User: The target is a YCII-related domain-containing protein from Actinomycetes.

Target sequence: MATFAVTYTYSDATTAGRDEHRPRHVEFLKSVFEEGLLVKSGPFGPEEAPGALLIIKGENKVEVETLMNRDPFHQNNLIDQREIRQWNIFFGADQN

Starting nanobody, numbered sequentially: EVQLQASGGGLVQAGGSLRLSCAASGSNSYILHAAWYRQSPGKERELVAKSVGRKITYADSVKGRFTISNDAAKNTVDLQMNSLKPEDTAVYYCNALVPVYVGDYGTRENVWGQGTQVTVSS

Computed backbone of the complex, before any changes:
Amino acid sequence: MATFAVTYTYSDATTAGRDEHRPRHVEFLKSVFEEGLLVKSGPFGPEEAPGALLIIKGENKVEVETLMNRDPFHQNNLIDQREIRQWNIFFGADQN
Amino acid sequence: EVQLQASGGGLVQAGGSLRLSCAASGSNSYILHAAWYRQSPGKERELVAKSVGRKITYADSVKGRFTISNDAAKNTVDLQMNSLKPEDTAVYYCNALVPVYVGDYGTRENVWGQGTQVTVSS
Repeated sequence: MATFAVTYTYSDATTAGRDEHRPRHVEFLKSVFEEGLLVKSGPFGPEEAPGALLIIKGENKVEVETLMNRDPFHQNNLIDQREIRQWNIFFGADQN
Repeated sequence: EVQLQASGGGLVQAGGSLRLSCAASGSNSYILHAAWYRQSPGKERELVAKSVGRKITYADSVKGRFTISNDAAKNTVDLQMNSLKPEDTAVYYCNALVPVYVGDYGTRENVWGQGTQVTVSS
């Protein structure tokens, strides 16, 4: 099973939508974590452009894309740009 | 506002068992790590068990008798206390680090629960 870095970039135009949907977004993330597929995640700090980093396990990029399409932020068009890239851990290769 | 509710305390005879539970409420927060502390009258609060990620730490006095566990689905952290001794009599407090959203950003908040009394009779 491979590891993927998923990054979200947010637009200010959708801030209110994300505030509205955040409870369901968090519920989605909890479900992925319970499945053992979310390693860690969180929003970027306040001095960065708004967005998030999520570290996700999957067999391939298509599987991870399919999984992340379930995110209410994605389903409601609240993410300006989503990038999914396979990530090869050289240091800190701990099992969750 | 995130709140922790501790429960499960009570009176038990030496050698008995109790299970303490600490539940987070007030938002869709996830517990990042958690700990149980205890305080006997006239003493400072001491760490009993701590769970940070996959690392678990126990006080020497409870090793092999107490087990901390985290249930992310129920957003709870529990302390199973076996082979209780009178020396375990104390008020037990749970403590957790939880994420708190501030719009599109976040912070981490260290939250304490109210104590629950455990009394172990000889």

All structures and binding outcomes here are computed predictions, not measurements.

In the binder, Y30 grazes target K30 and F33, while Y105 rests on target G45, P46 and P50 and hydrogen-bonds to E48's backbone. What happens to binding with Y30→H and Y105→P?

Expert: Predicted binding gets much weaker, with no reliable pose. Proline lacks tyrosine's reach and hydroxyl, though either swap could be responsible.

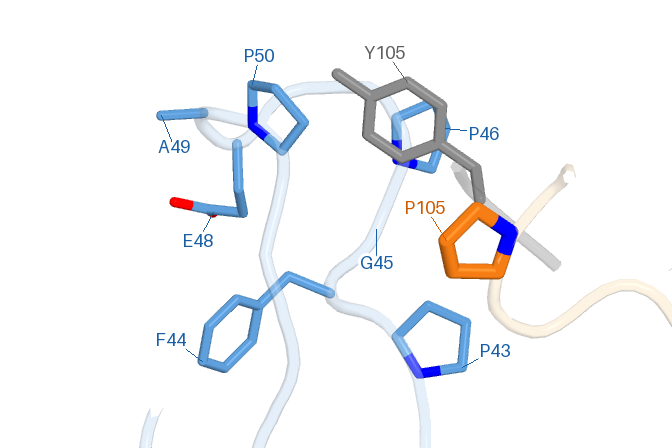
Y105→P overlaid on the earlier pose near target G45, P46, E48 and P50, with the old side chain gray, the new orange and the target blue. The close-ups each come from a single predicted structure, whose polar contacts are dashed; some don't hold up in repeat predictions, and the text doesn't count them.

User: Binder S29 makes a backbone hydrogen bond to target K30, and binder G106 brushes target P43. What happens in the S29→K, G106→N variant?

Expert: Binding likely drops sharply, and the pose becomes uncertain. Lysine may repel target K30, or asparagine may crowd the loop.

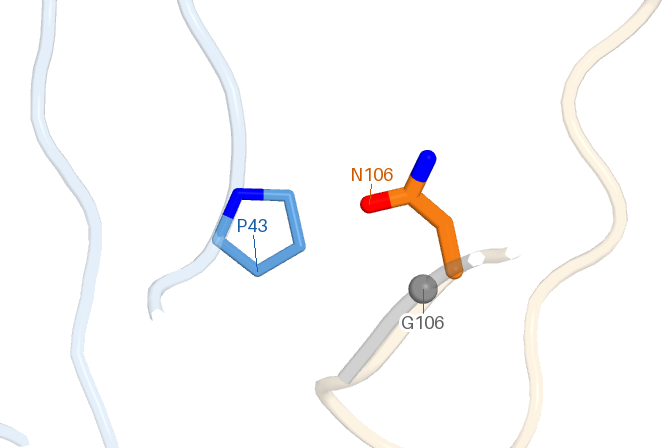
G106→N beside target P43.

User: Should Y30→T with Y105→R, replacing those same binder tyrosines, count as a gain?

Expert: No, it is predicted to lose binding, without a dependable pose. Flexible, charged arginine may suit the target's proline-rich loop less than a flat ring.

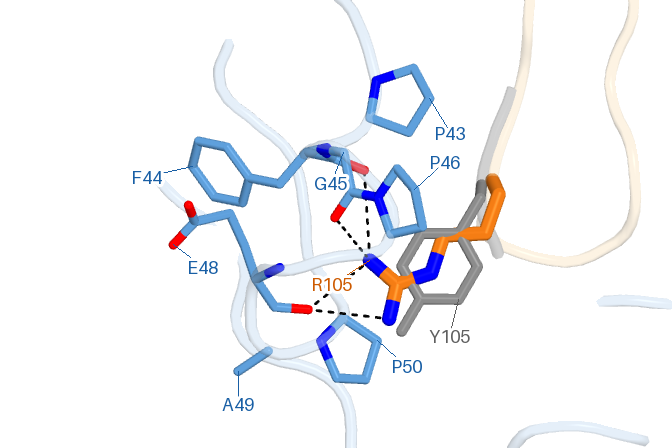
Y105→R near target G45, P46, E48 and P50.

User: Binder Y30 and G106 both touch the target only lightly. In which direction do Y30→E and G106→L push binding?

Expert: Steeply downward, in the prediction, with no trustworthy pose. Both replacements of G106 accompany losses, so glycine's smallness may matter, though neither comes alone.

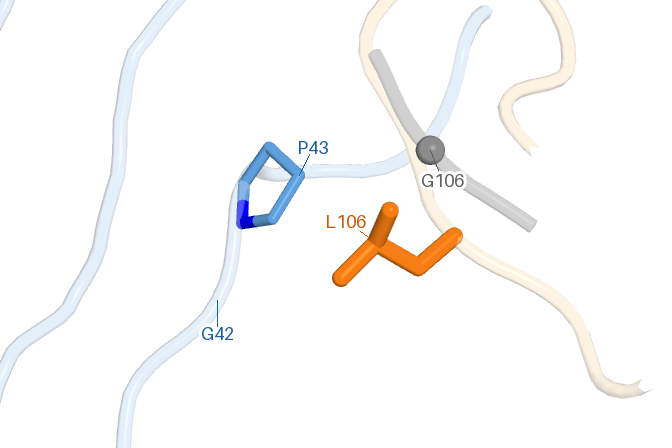
G106→L overlaid on the earlier pose beside target G42 and P43.

User: Binder Y101 lies against target R22, V26 and P43. Binder D104 contacts target Y10, R18 and P50 and salt-bridges R18 and R22, near the like-charged D19. Is Y101→L with D104→N stronger, weaker or unchanged?

Expert: Much weaker, as modelled, and no pose is convincing. Asparagine lacks the charge for salt bridges, and leucine lacks the broad ring; either could matter.

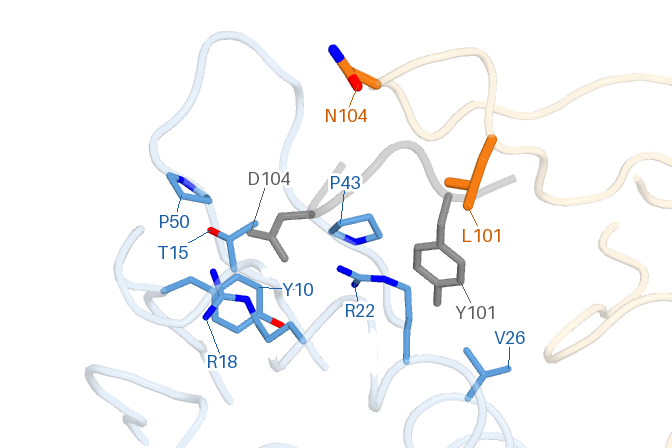
D104→N and Y101→L overlaid on the earlier pose near target R18, R22, V26 and P43.

User: Binder G103 makes a backbone hydrogen bond to target R22, and binder Y105 covers the target's proline-rich loop. What do G103→L and Y105→H do to the interaction?

Expert: They are predicted to loosen it greatly, leaving placement uncertain. Leucine may distort the backbone, and histidine may fall short of target E48.

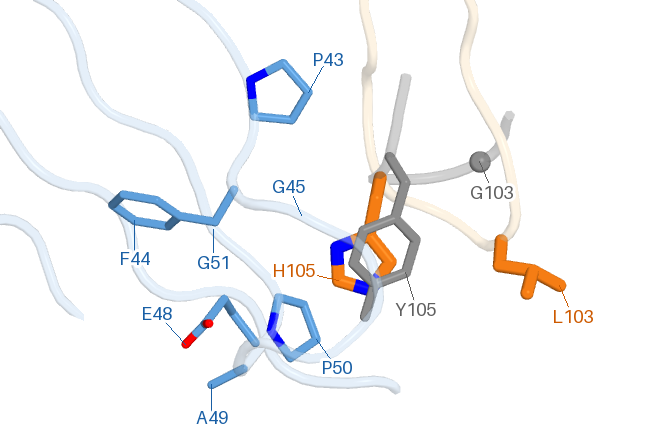
Y105→H and G103→L, with target P43, G45, E48 and P50.

User: Binder N28 skims target P23, and binder R54 skims target N96. What happens with N28→G and R54→H?

Expert: Predicted binding is roughly unchanged. Binder G28 has no lasting contact, while H54 leans on target F33 and hydrogen-bonds to its backbone, for no net benefit. The starting sequence remains the working design.

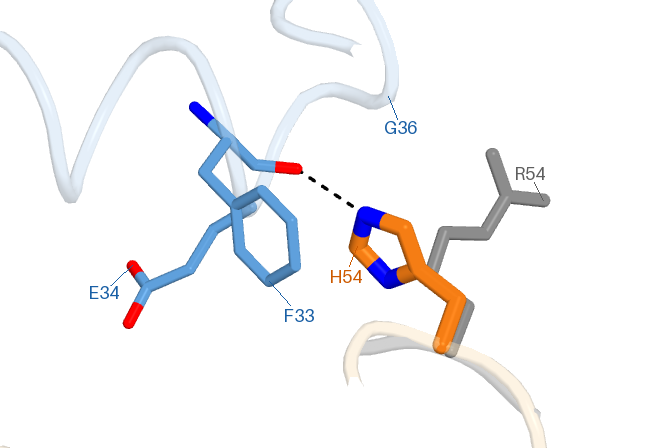
R54→H near target F33, E34 and G36, with the old binder overlaid on the new pose.

User: What happens in the Y30→V, D104→H variant, which replaces the binder's lightly touching tyrosine and salt-bridging aspartate?

Expert: Binding likely falls a long way, with no credible pose. Again, losing the negative charge facing target R18 and R22 is a plausible cause.

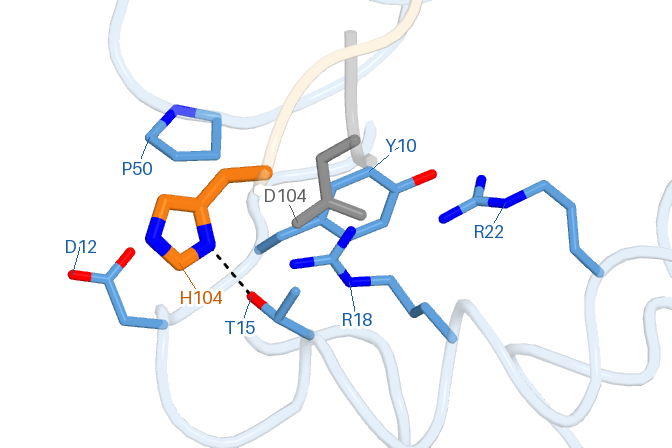
D104→H near target Y10, R18, R22 and P50.

User: Binder L32 and P99 make no lasting target contact. Should L32→A with P99→L count as a gain?

Expert: Yes, it gains predicted binding and becomes the working design. Neither new residue holds a contact, but binder Y30 now meets target P23, binder I31 makes a backbone hydrogen bond to target K30, and binder V52 meets target F33. The swaps may let CDR1 and CDR3 settle differently.

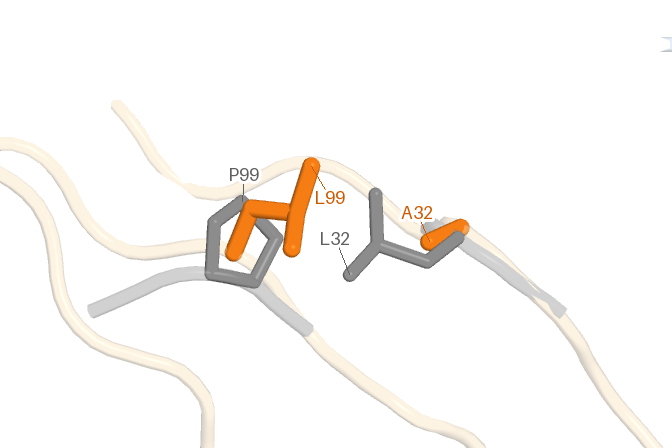
L32→A and P99→L, with the old binder overlaid on the new pose and no target residue close enough to draw.

User: Binder N28 and A34 have no steady contact in this design. Which way do N28→G and A34→G push binding?

Expert: Upward, by prediction, and both join the working design. Neither glycine holds a contact; binder Y101 gains one with target V26, while binder D104 loses a hydrogen bond to target T15. These shifts don't clearly explain the gain.

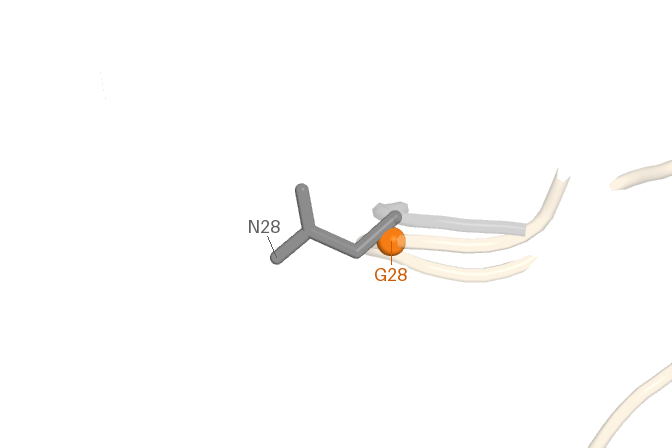
N28→G, with no target residue close enough to draw.

User: Binder V52 sits against target F33, and binder R54 against target E35 and G36. Is V52→F with R54→N stronger, weaker or unchanged?

Expert: A stronger predicted binder, and the new working design. Both positions keep their partners, and binder H33 also reaches target F33. An aromatic cluster may help, though asparagine could contribute too.

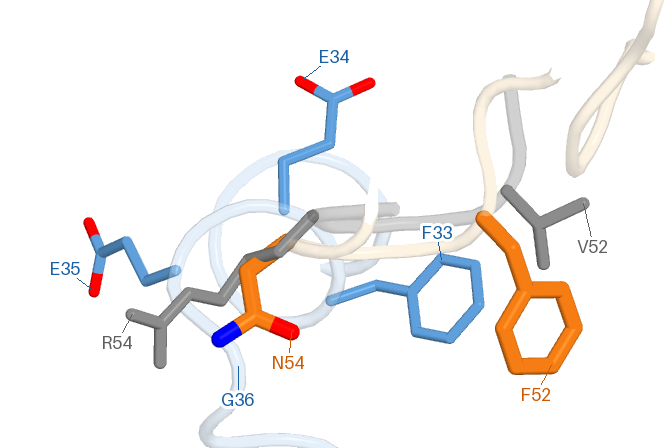
R54→N and V52→F near target F33, E34, E35 and G36.

User: Binder N54 adjoins target E35 and G36, and binder D104 still bridges target R18 and R22. What do N54→L and D104→Y do?

Expert: They greatly loosen the modelled interaction, and no reliable pose remains. Like asparagine and histidine, tyrosine at 104 cannot supply the negative charge.

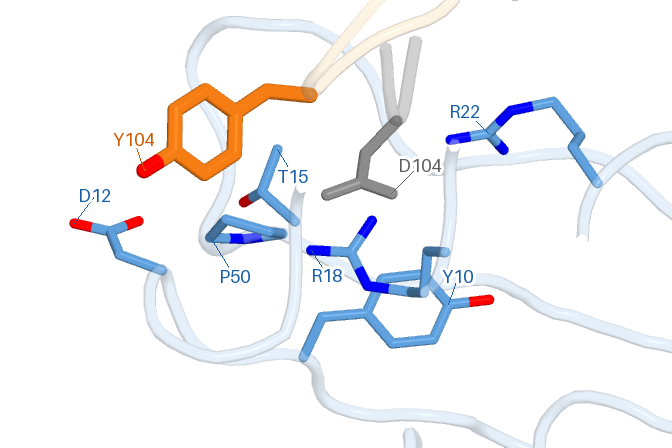
D104→Y near target Y10, R18, R22 and P50.

User: Binder Y30 rests on target P23 and V26, and binder F52 on target F33. What happens with Y30→I and F52→Y?

Expert: Predicted binding gets much weaker. Binder I30 keeps only V26, while Y52 keeps F33. Binder A72 loses target K30, and binder Y105 loses its bond to target E48. The shorter side chain or the added hydroxyl may shift the whole fit.

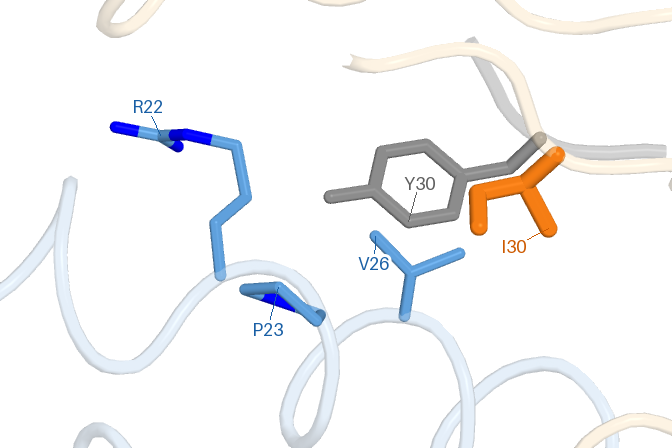
Y30→I near target R22, P23 and V26.

User: Binder G53 grazes target F33 and E34, and binder Y105 holds the target's loop from G45 to P50. What happens in the G53→E, Y105→K variant?

Expert: Binding likely goes far down. Binder K105 holds no contact. Binder E53 and N54 meet target F33, N54 also bonding to its backbone, and binder Y30 reaches target R22. But binder F52, N54 and N70 lose target F33, G36 and E34, respectively. The new contacts apparently cannot replace the aromatic ones.

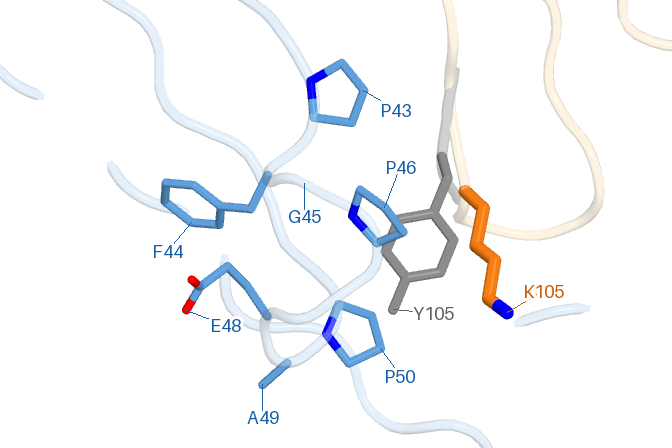
Y105→K near target G45, P46, E48 and P50.

User: Binder I31 and G103 make backbone hydrogen bonds to target K30 and R22, respectively. Should I31→W with G103→Y count as a gain?

Expert: No, predicted binding drops heavily and the pose is unresolved. Bulky rings may prevent the close approach those bonds need.

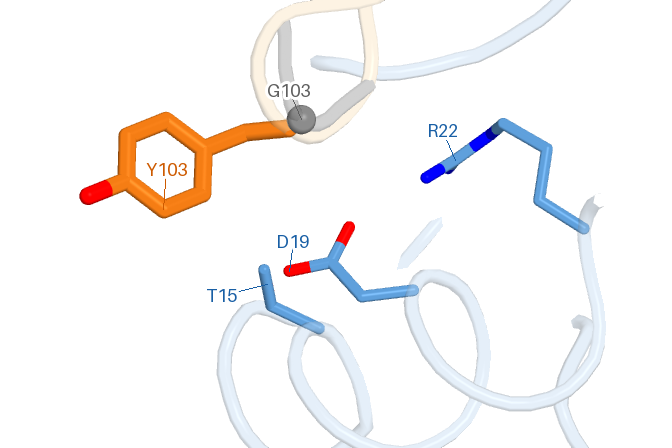
G103→Y near target T15, D19 and R22.

User: Binder G53 lightly touches target F33 and E34, and binder Y101 lies on target R22 and V26. Which way do G53→V and Y101→Q push binding?

Expert: Far downward, as computed, with no dependable pose. Valine may crowd the target helix, and glutamine, like leucine earlier, offers no ring.

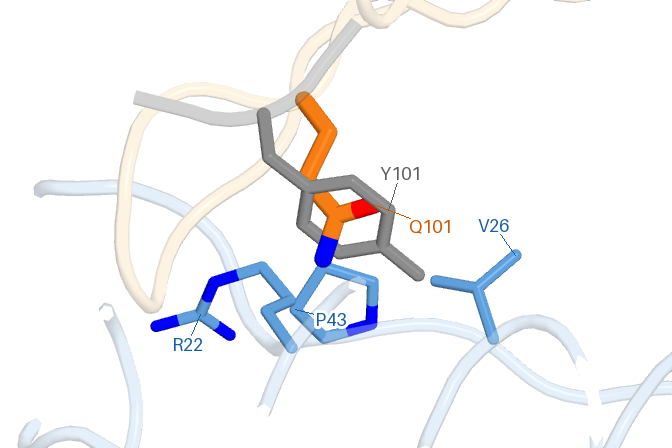
Y101→Q near target R22, V26 and P43.

User: Binder A32 brushes target K30 and F33, and binder G53 brushes target F33 and E34. Is A32→P with G53→A stronger, weaker or unchanged?

Expert: Much weaker in the prediction, with placement uncertain. Proline may strain CDR1, or even a methyl group may be too much at 53.

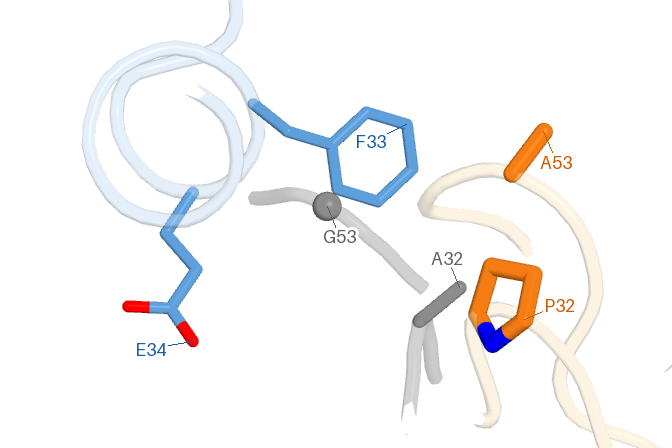
A32→P and G53→A near target F33 and E34.

User: Which design is best overall, and what does this target want?

Expert: The working design carrying N28→G, L32→A, A34→G, V52→F, R54→N and P99→L has far better predicted binding than the start, with a confidently modelled interface.

Its sequence: EVQLQASGGGLVQAGGSLRLSCAASGSGSYIAHGAWYRQSPGKERELVAKSFGNKITYADSVKGRFTISNDAAKNTVDLQMNSLKPEDTAVYYCNALVLVYVGDYGTRENVWGQGTQVTVSS

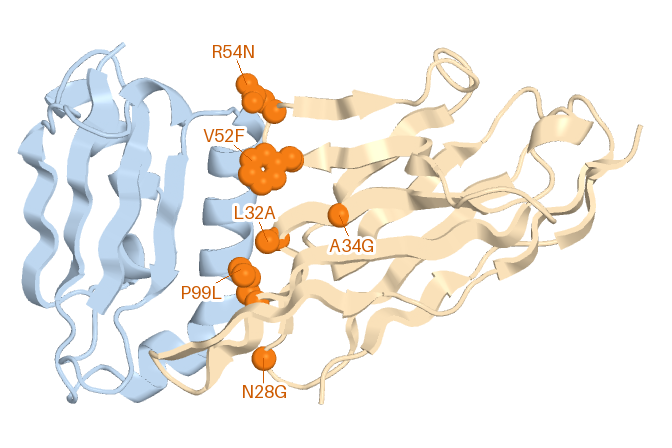
The final complex, with the target pale blue, the binder pale orange and changed side chains as orange spheres.

Because the swaps come in pairs, individual preferences are inferences. In CDR3, the predictions favor a negative D104 facing target R18 and R22, flanked by tyrosines: Y101 against target R22 and V26, and Y105 on the target's proline-rich loop, bonded to E48's backbone.

Along the target helix, they favor binder Y30 on P23 and V26, binder I31's backbone bond to K30, and binder H33 and F52 around F33. Binder N54 meets target E35 and G36, while framework N70 bonds to target E34 and A72 touches target E27 and K30. Behind these contacts, they favor small residues at binder 32 and 34 and leucine at 99.

They disfavor removing the binder's charge at 104, replacing its interface tyrosines, or adding side chains to its glycines at 53, 103 and 106.